# Designing a minibinder against a thioredoxin-dependent peroxiredoxin

The surface this binder covers on its target, a thioredoxin-dependent peroxiredoxin, has two main parts. One is a pair of strands and their connecting turn, bearing methionine, tyrosines and lysines. The other is a proline and glycine at the start of a helix. The binder has 63 residues and three helices.

Target sequence: MRMLETGAQAPDFTLSDQDGNDVSLTALTGAGKTVVVYFYPKADTPGCTTQACSVRDHAEEYAAANAVVLGVSPDPVAKVKKFHAKHDMNFTLLADEDHAVSEQFGVWAEKSMYGKTYMGNLRATFIIAPTGEITHVFPKVSPKTHDDVVLTALGGTALDG

Starting binder: SMSIDELAEELMRLMAAGDDYAKAQRVFNQLVRKLRREGKREKLEEAFRFVDPEGWYFKVDDQ

Predicted starting complex, target first:
């Protein structure tokens, strides 16, 4: 599956958030929001925790950019809920347990060591305009620099209030 | 004693489950020590290339 590219229309999806509530991409874009969808491999690993806590800590910057951040992993809702509560997250984490949304975005990938394989999410981020268009793709993000890269891209599109 | 392949399989199982970082860390350390003792430099490099993008950031003894 190939990763989606800048200029494509983001596939619509609805996923359960940490509280079991449905979150729809087109509901957010239709409300005029820019949506940052980031995919991560596994809730509550050190790297995924660093990334999510940094998003939490930059909430004011995302709000100033009129952006909503959605973190997507293949974890079940119960695991996402525990992760969200443990770190006092203040933004939405979504459970893509059957990895269907990750497949639509082309981020569900085979990973291998010594010829042994397992499947999982690439650490990729998409910025989606209120039109539904993908305006930026970051196909391989570092947890420590994720917000710098994304907020810079959002600031570059927010030339005037 | 576990072979390199058995340690790799156990590590990948622990990483997929994602519920015991401390045990995953210990298994990774065992894997690294065995790879060093057996002189498997290419496999050692491959192990780090595998785990680091996943965000596990395992610590390694003796740097």
């Amino acid at each position: 599956m190939r990763m989606l590219e800048t200029g494509a229309q983001a596939p619509d999806f609805t996923l359960s958030d940490q509280d079991g509530n449905d979150v729809s991409l087109t509901a957010l874009t239709g409300a005029g929001k820019t949506v940052v969808v980031y995919f991560y491999p596994k809730a509550d690993t050190p790297g995924c925790t660093t990334q999510a806590c940094s998003v939490r800590d930059h909430a004011e910057e995302y709000a100033a950019a009129n952006a909503v951040v959605l973190g997507v992993s293949p974890d079940p809702v119960a695991k996402v809920k525990k992760f969200h509560a443990k770190h006092d997250m203040n933004f939405t984490l979504l459970a893509d347990e059957d990895h269907a949304v990750s497949e639509q975005f082309g981020v569900w990938a085979e990973k291998s060591m010594y010829g042994k394989t397992y499947m999982g999410n690439l650490r990729a981020t998409f910025i989606i305009a209120p039109t539904g268009e993908i305006t930026h793709v970051f196909p391989k993000v570092s947890p420590k620099t994720h917000d710098d890269v994304v907020l810079t891209a959002l600031g570059g599109t927010a030339l005037d209030g | 004693s576990m072979s390199i392949d058995e340690l790799a399989e156990e590590l990948m199982r622990l990483m997929a489950a994602g519920d015991d970082y401390a045990k995953a860390q210990r298994v990774f350390n065992q894997l690294v020590r065995k790879l060093r003792r057996e002189g498997k430099r290419e496999k050692l490099e491959e192990a780090f290339r595998f785990v680091d993008p996943e965000g596990w950031y395992f610590k390694v003894d003796d740097q």

All structures and binding effects here are computed, and none has been tested experimentally. Each step makes substitutions in the incumbent, the best binder so far, and is compared with it.

## Step 1. M12W/Y21M/E54V

Predicted engagement of the target by the M12W/Y21M/E54V variant wanes sharply, and no reliable complex emerges. In the incumbent, Met12 in helix 1 rests against target Met113 and Lys116 through Tyr118, while Tyr21 in helix 2 meets target Pro46. Glu54 in helix 3 forms a salt bridge with target Lys111 and a hydrogen bond with Tyr118. Valine can make neither and tryptophan may be too bulky, but the effects cannot be separated.

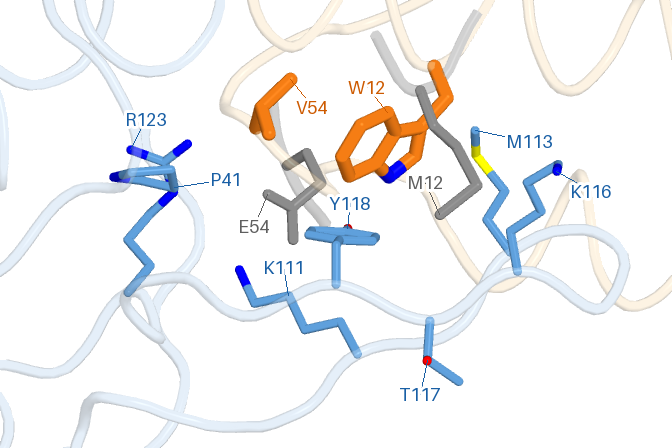
E54V and M12W near target Lys111, Met113 and Tyr118, with old side chains gray, new ones orange and target residues blue. In every panel, a dashed line is a polar contact in that particular model; the text goes by what most predictions agree on, which may be fewer bonds.

## Step 2. I4Y/A17E

In silico, the I4Y/A17E variant's affinity falls far below the incumbent's. In helix 1, Ile4 lies against target Tyr114, and the Ala17 backbone hydrogen-bonds to target Lys79. Both replacements are larger, but without a trustworthy model of the complex, crowding is only a guess.

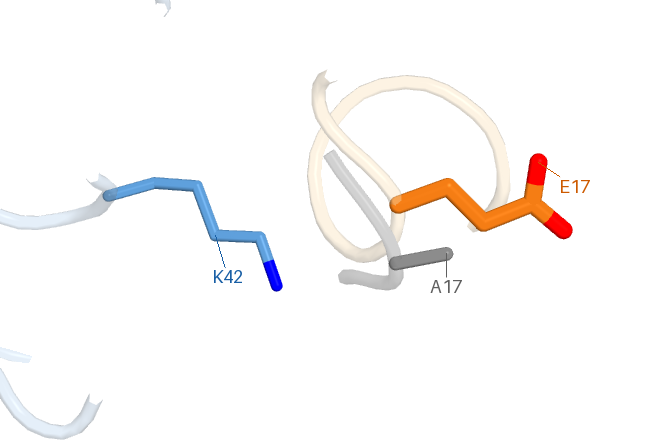
A17E beside target Lys42.

## Step 3. E9S

E9S is expected to weaken binding greatly, and the binder's placement becomes uncertain. Glu9, in helix 1, lies along target Lys116 and pairs with its charge. Serine is short and neutral, so losing that salt bridge plausibly matters in this sequence.

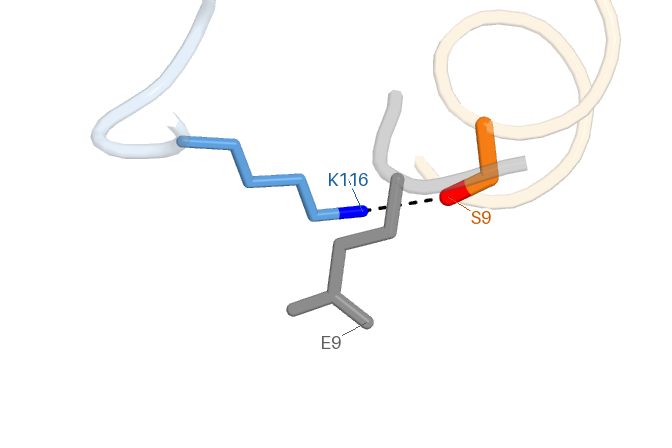
E9S beside target Lys116.

## Step 4. E9S/K43L

For E9S/K43L, the prediction is that binding improves, and this variant becomes the incumbent. Ser9 touches and hydrogen-bonds to target Lys116. Leu43, in helix 3, retains the lysine's packing and backbone hydrogen bond with target Tyr114. Along helix 1, Ala8, Met12 and Met15 gain contact with target Lys116, Ser112 and Tyr118, respectively, while Ile4, Asp5 and Ala17 each give up some contact.

Comparison with step 3 shows that K43L makes the difference when Ser9 is present. Leucine may suit the tyrosine ring better, and it removes a positive charge near a lysine-rich surface.

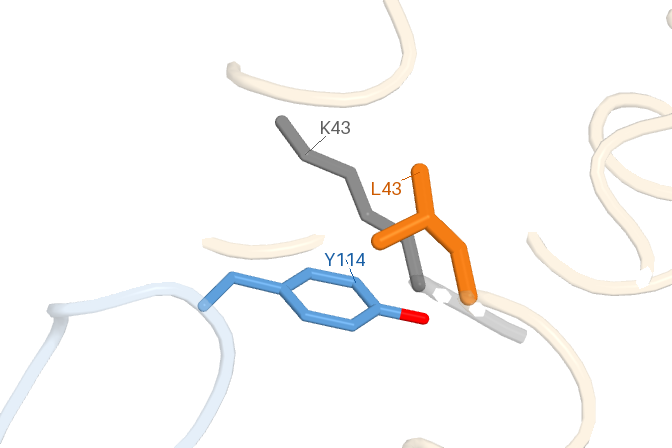
K43L beside target Tyr114.

## Step 5. A8E/E46S/Y57H

With A8E/E46S/Y57H, predicted affinity is severely compromised, and no dependable binding geometry is found. The incumbent's small Ala8 fits against target Tyr114 and Lys116, where glutamate may lack room. Glu46, in helix 3, reaches the backbone of target Tyr114, which may be too far for serine. Tyr57, in the final loop, covers target Pro46 and Gly47. Any of these changes could be responsible.

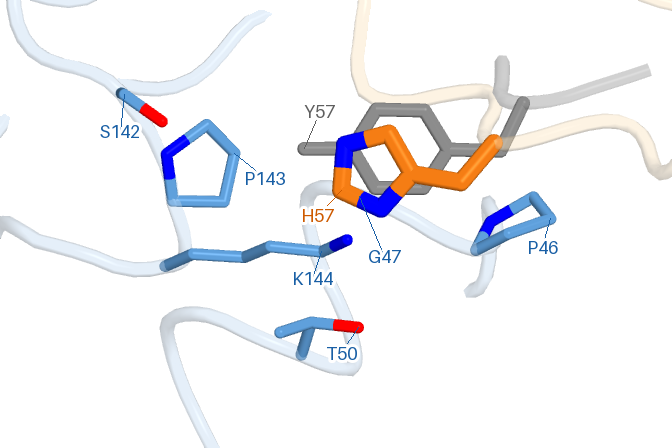
Y57H near target Pro46, Gly47, Thr50 and Pro143.

## Step 6. S9D/L43K

When S9D/L43K is applied, binding should weaken considerably. Yet Asp9 forms a salt bridge with target Lys116, and Lys43 keeps the contacts with target Tyr114. The contacts do not explain the loss, though it agrees with the preference for Leu43 inferred in step 4.

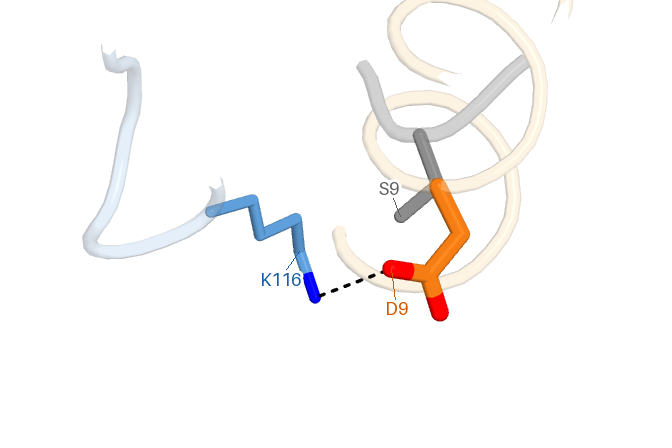
S9D beside target Lys116.

## Step 7. D5R/Y21W

Modelled engagement by the D5R/Y21W variant drops steeply, leaving no credible complex. Asp5, in helix 1, has a salt bridge with target Lys116, which arginine would probably repel. Tryptophan also enlarges the ring that meets target Pro46, so charge may not be the whole cause.

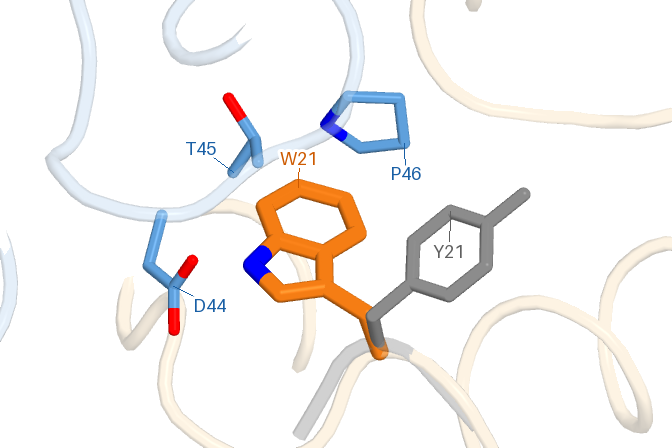
Y21W, laid onto the earlier design's pose, near target Asp44, Thr45 and Pro46.

## Step 8. P53E

The P53E variant's computed affinity improves on the incumbent's, and the substitution is carried forward. Pro53, in helix 3, only grazes target Arg123 and Lys140. Glutamate extends along Lys140 and forms a salt bridge with it. As this is the sole substitution, the gain belongs to it, most likely through the new charge pair.

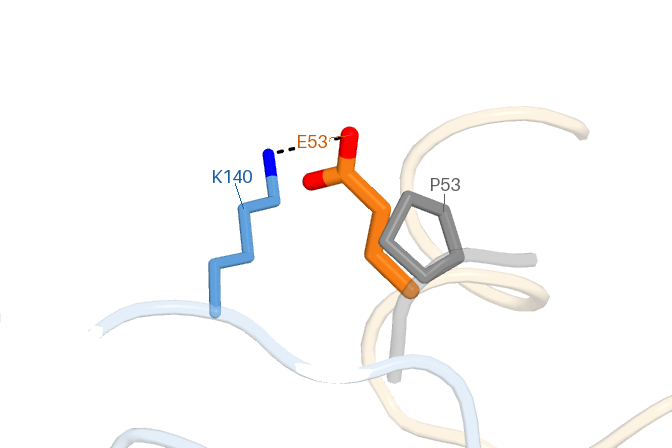
P53E beside target Lys140.

## Step 9. L31I/Y57F

L31I/Y57F is expected to weaken binding. Position 31, in helix 2, has no persistent target contact with either side chain. Phe57 still covers target Pro46 and Gly47 and adds Pro143, while Ile4 regains target Tyr114. These contacts leave the decline unexplained; the missing hydroxyl or a branched isoleucine disturbing the helix could contribute.

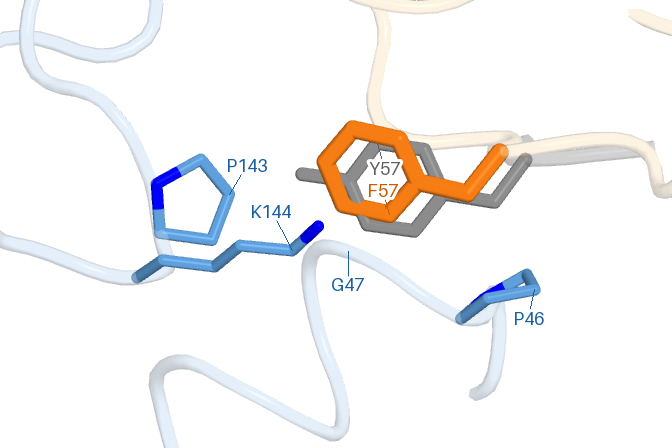
Y57F near target Pro46, Gly47, Pro143 and Lys144.

## Step 10. L35A

For L35A, the prediction is that binding roughly holds, and the incumbent stays. Leu35, in helix 2, merely brushes target Tyr114, and alanine makes no lasting contact. Ile4 gains contact with that tyrosine, Leu43 and Glu46 lose some, and Ser9 loses its hydrogen bond to target Lys116. The leucine appears dispensable.

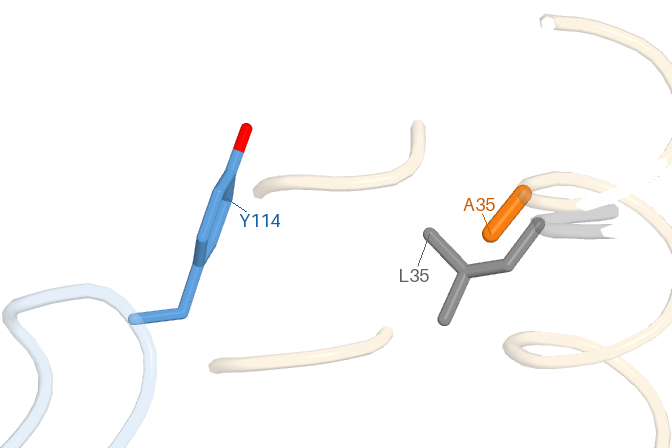
L35A near target Tyr114.

## Step 11. D5E/E46D

Under D5E/E46D, predicted affinity is badly compromised. Glu5 preserves the salt bridge with target Lys116, although Ala8 loses touch with that lysine. Asp46, one methylene shorter than glutamate, gives up both the packing against target Tyr114 and the hydrogen bond to its backbone. Lost reach at position 46 is the likelier cause: preserving a charge need not preserve an interaction.

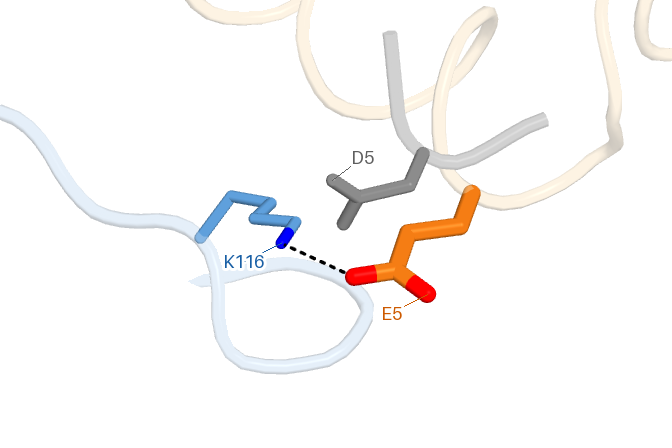
D5E beside target Lys116.

## Step 12. A17V/L44M

When A17V/L44M is applied, binding should stay about the same, and neither substitution is retained. Position 17 skims target Lys42 and Lys79 both before and after, as position 44, in helix 3, does target Tyr114. These peripheral sites seem to tolerate modest nonpolar exchanges.

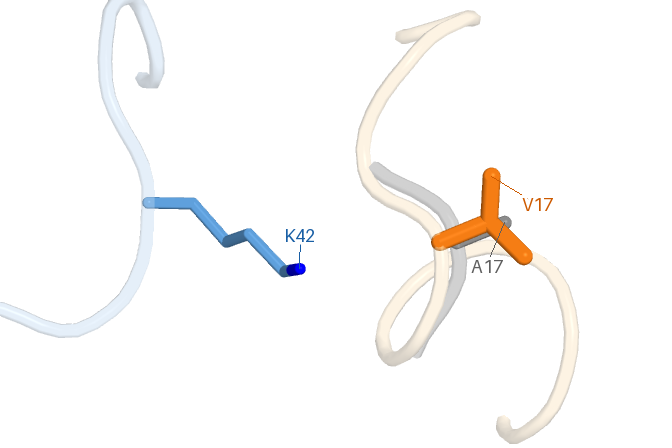
A17V near target Lys42.

## Step 13. A16E/L35A/Y57W

Predicted engagement by the A16E/L35A/Y57W variant intensifies, making it the incumbent. Trp57 retains target Pro46 and Gly47 and spreads its larger ring onto Thr50, Pro143 and Lys144. Glu16, in helix 1, keeps alanine's backbone hydrogen bond to target Lys42 and its contact with Tyr118. Ala35 again sits clear of the target. Ile4 regains target Tyr114, while Ser9 leaves target Lys116 and Leu43 loses its backbone hydrogen bond.

Since L35A alone is neutral, the broader tryptophan contact is an attractive explanation, but Glu16 may share the credit.

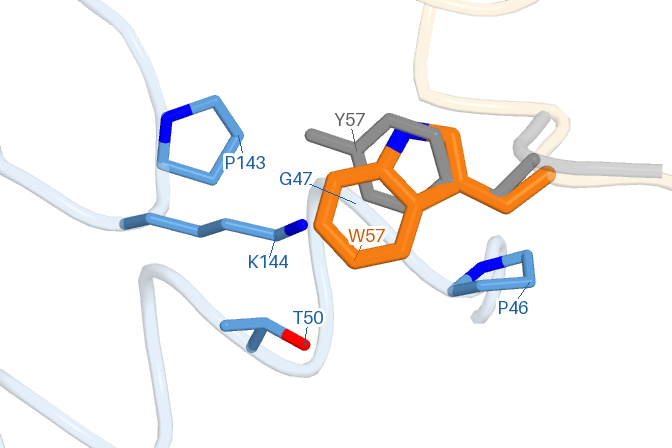
Y57W against target Pro46, Gly47, Thr50, Pro143 and Lys144.

## Step 14. F50Y

In silico, the F50Y variant's affinity declines steeply. Phe50, in helix 3, nestles among target Lys111, Ser112, Met113 and Tyr118. Tyr50 loses target Tyr118, Asp5 loses its salt bridge, and Met12 parts from target Ser112 and Lys116, although Glu46 picks up Ser112. The added hydroxyl probably fits poorly in this snug site and shifts the interface.

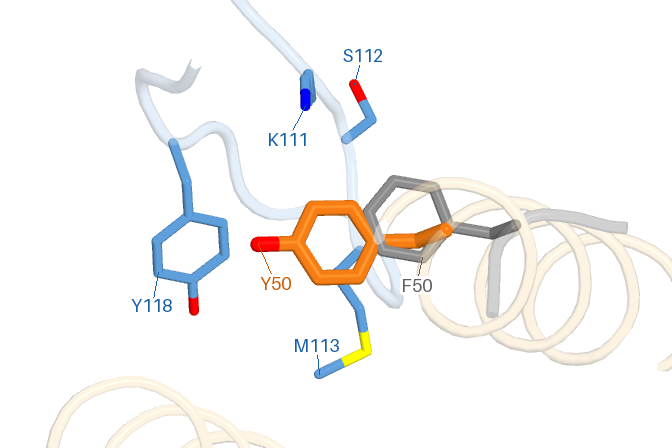
F50Y among target Lys111, Ser112, Met113 and Tyr118.

## Step 15. L43A/W57R

L43A/W57R is expected to weaken binding substantially. Ala43 still touches target Tyr114, with a smaller side chain. Arg57 gives up the tryptophan's broad packing and brings positive charge close to target Lys144, and Met15 loses target Tyr118. Lost packing and repulsion at position 57 are plausible causes, though L43A may contribute.

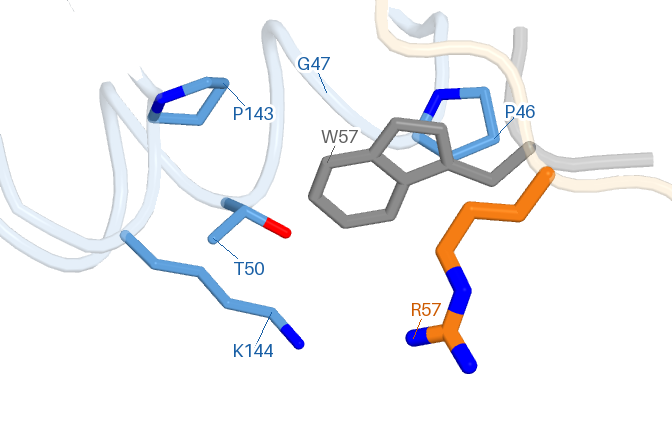
W57R near target Pro46, Pro143 and Lys144.

## Step 16. L31R/E46A

For L31R/E46A, binding is predicted to worsen greatly, with no reliable placement of the binder. The incumbent's Leu31 hardly reaches target Met113, whereas Glu46 lies against it and hydrogen-bonds to the target Tyr114 backbone. Alanine cannot supply that bond, which echoes steps 5 and 11, but arginine could also disturb the binder's own packing.

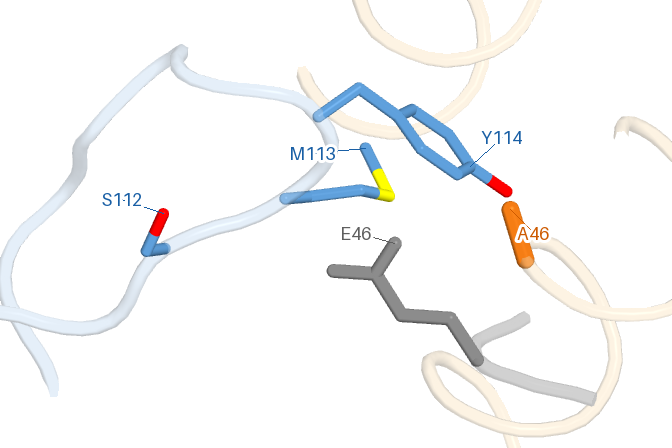
E46A near target Ser112, Met113 and Tyr114.

## Step 17. A8M/E54L/W57L

With A8M/E54L/W57L, predicted affinity is heavily compromised, and the complex cannot be modelled convincingly. Methionine adds bulk where Ala8 meets target Tyr114 and Lys116. Leu54 cannot reproduce glutamate's bonds to target Lys111 and Tyr118, and Leu57 offers less surface than tryptophan. The individual costs are unknown.

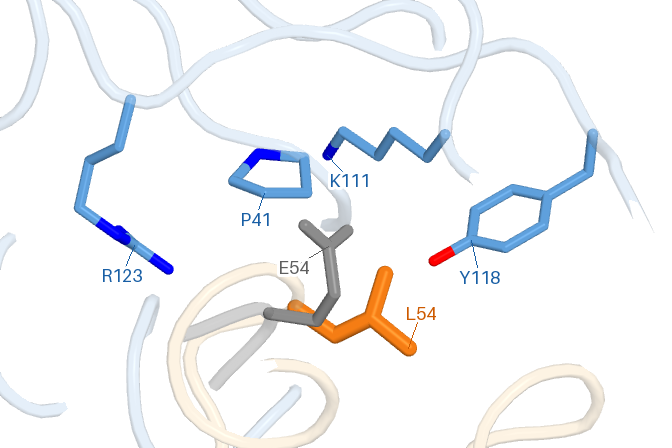
E54L near target Pro41, Lys111, Tyr118 and Arg123.

## Step 18. E16Y/Y21H/E54R

When E16Y/Y21H/E54R is applied, binding should weaken markedly, and again no dependable complex results. Tyr16 adds bulk near target Tyr118, and His21 offers target Pro46 a smaller, more polar ring. Arg54 reverses the charge beside target Lys111 and Arg123, making repulsion a reasonable but unproven explanation.

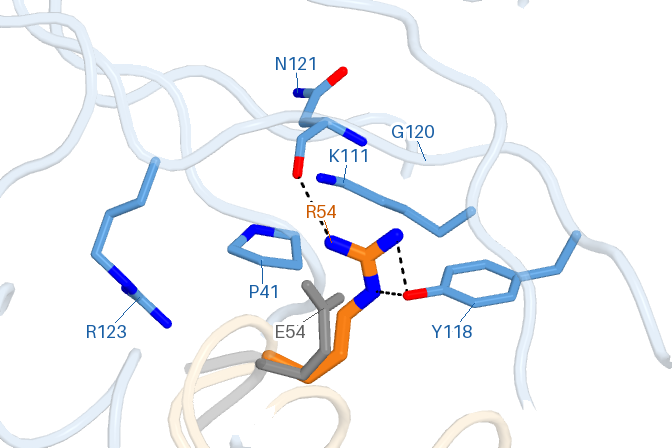
E54R near target Lys111, Tyr118 and Arg123.

## The final design

The best design comes from step 13 and carries E9S/A16E/L35A/K43L/P53E/Y57W. It is predicted to bind far better than the starting binder, with a confidently modelled interface.

Final binder: SMSIDELASELMRLMEAGDDYAKAQRVFNQLVRKARREGKRELLEEAFRFVDEEGWWFKVDDQ

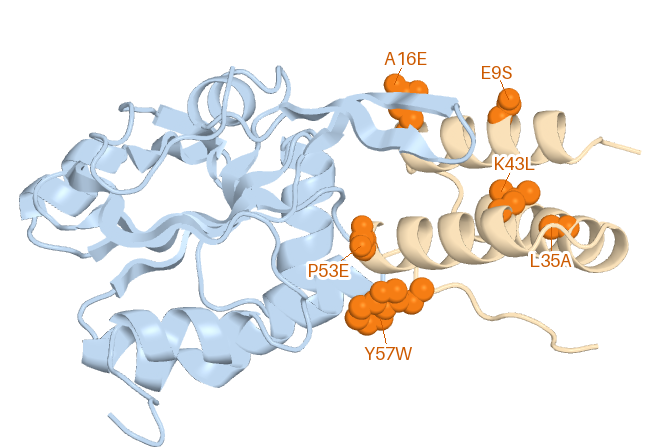
The whole final complex, with the target pale blue, the binder pale orange and side chains that differ from the start as orange spheres.

## What this target wants from a binder

The predictions favor close nonpolar packing on the target's Lys111 to Tyr118 segment. The binder supplies it through Met12 and Phe50, supported by Ile4, a small Ala8, Met15 and Leu43. Even an added hydroxyl at position 50 is disfavored. Around target Pro46, the favored design uses aromatic rings: Tyr21, Trp56 on Thr45, and a broad Trp57 reaching Pro143 and Lys144. Between the tryptophan-bearing end and helix 3, binder Gly55 makes a backbone hydrogen bond with target Gly47.

They also favor well-placed acids: binder Asp5 for target Lys116, Glu53 for Lys140, Glu54 for Lys111 and Tyr118, and a full-length Glu46 for the Tyr114 backbone. The changes to avoid are shortening residue 46, removing the acid at 54, and putting positive charge at 5, 43, 54 or 57, though these warnings rest on combined substitutions. Binder positions 17, 35 and 44 appear to tolerate modest changes. Finally, context matters: Ser9 is strongly disfavored alongside Lys43, yet belongs to an improved design alongside Leu43.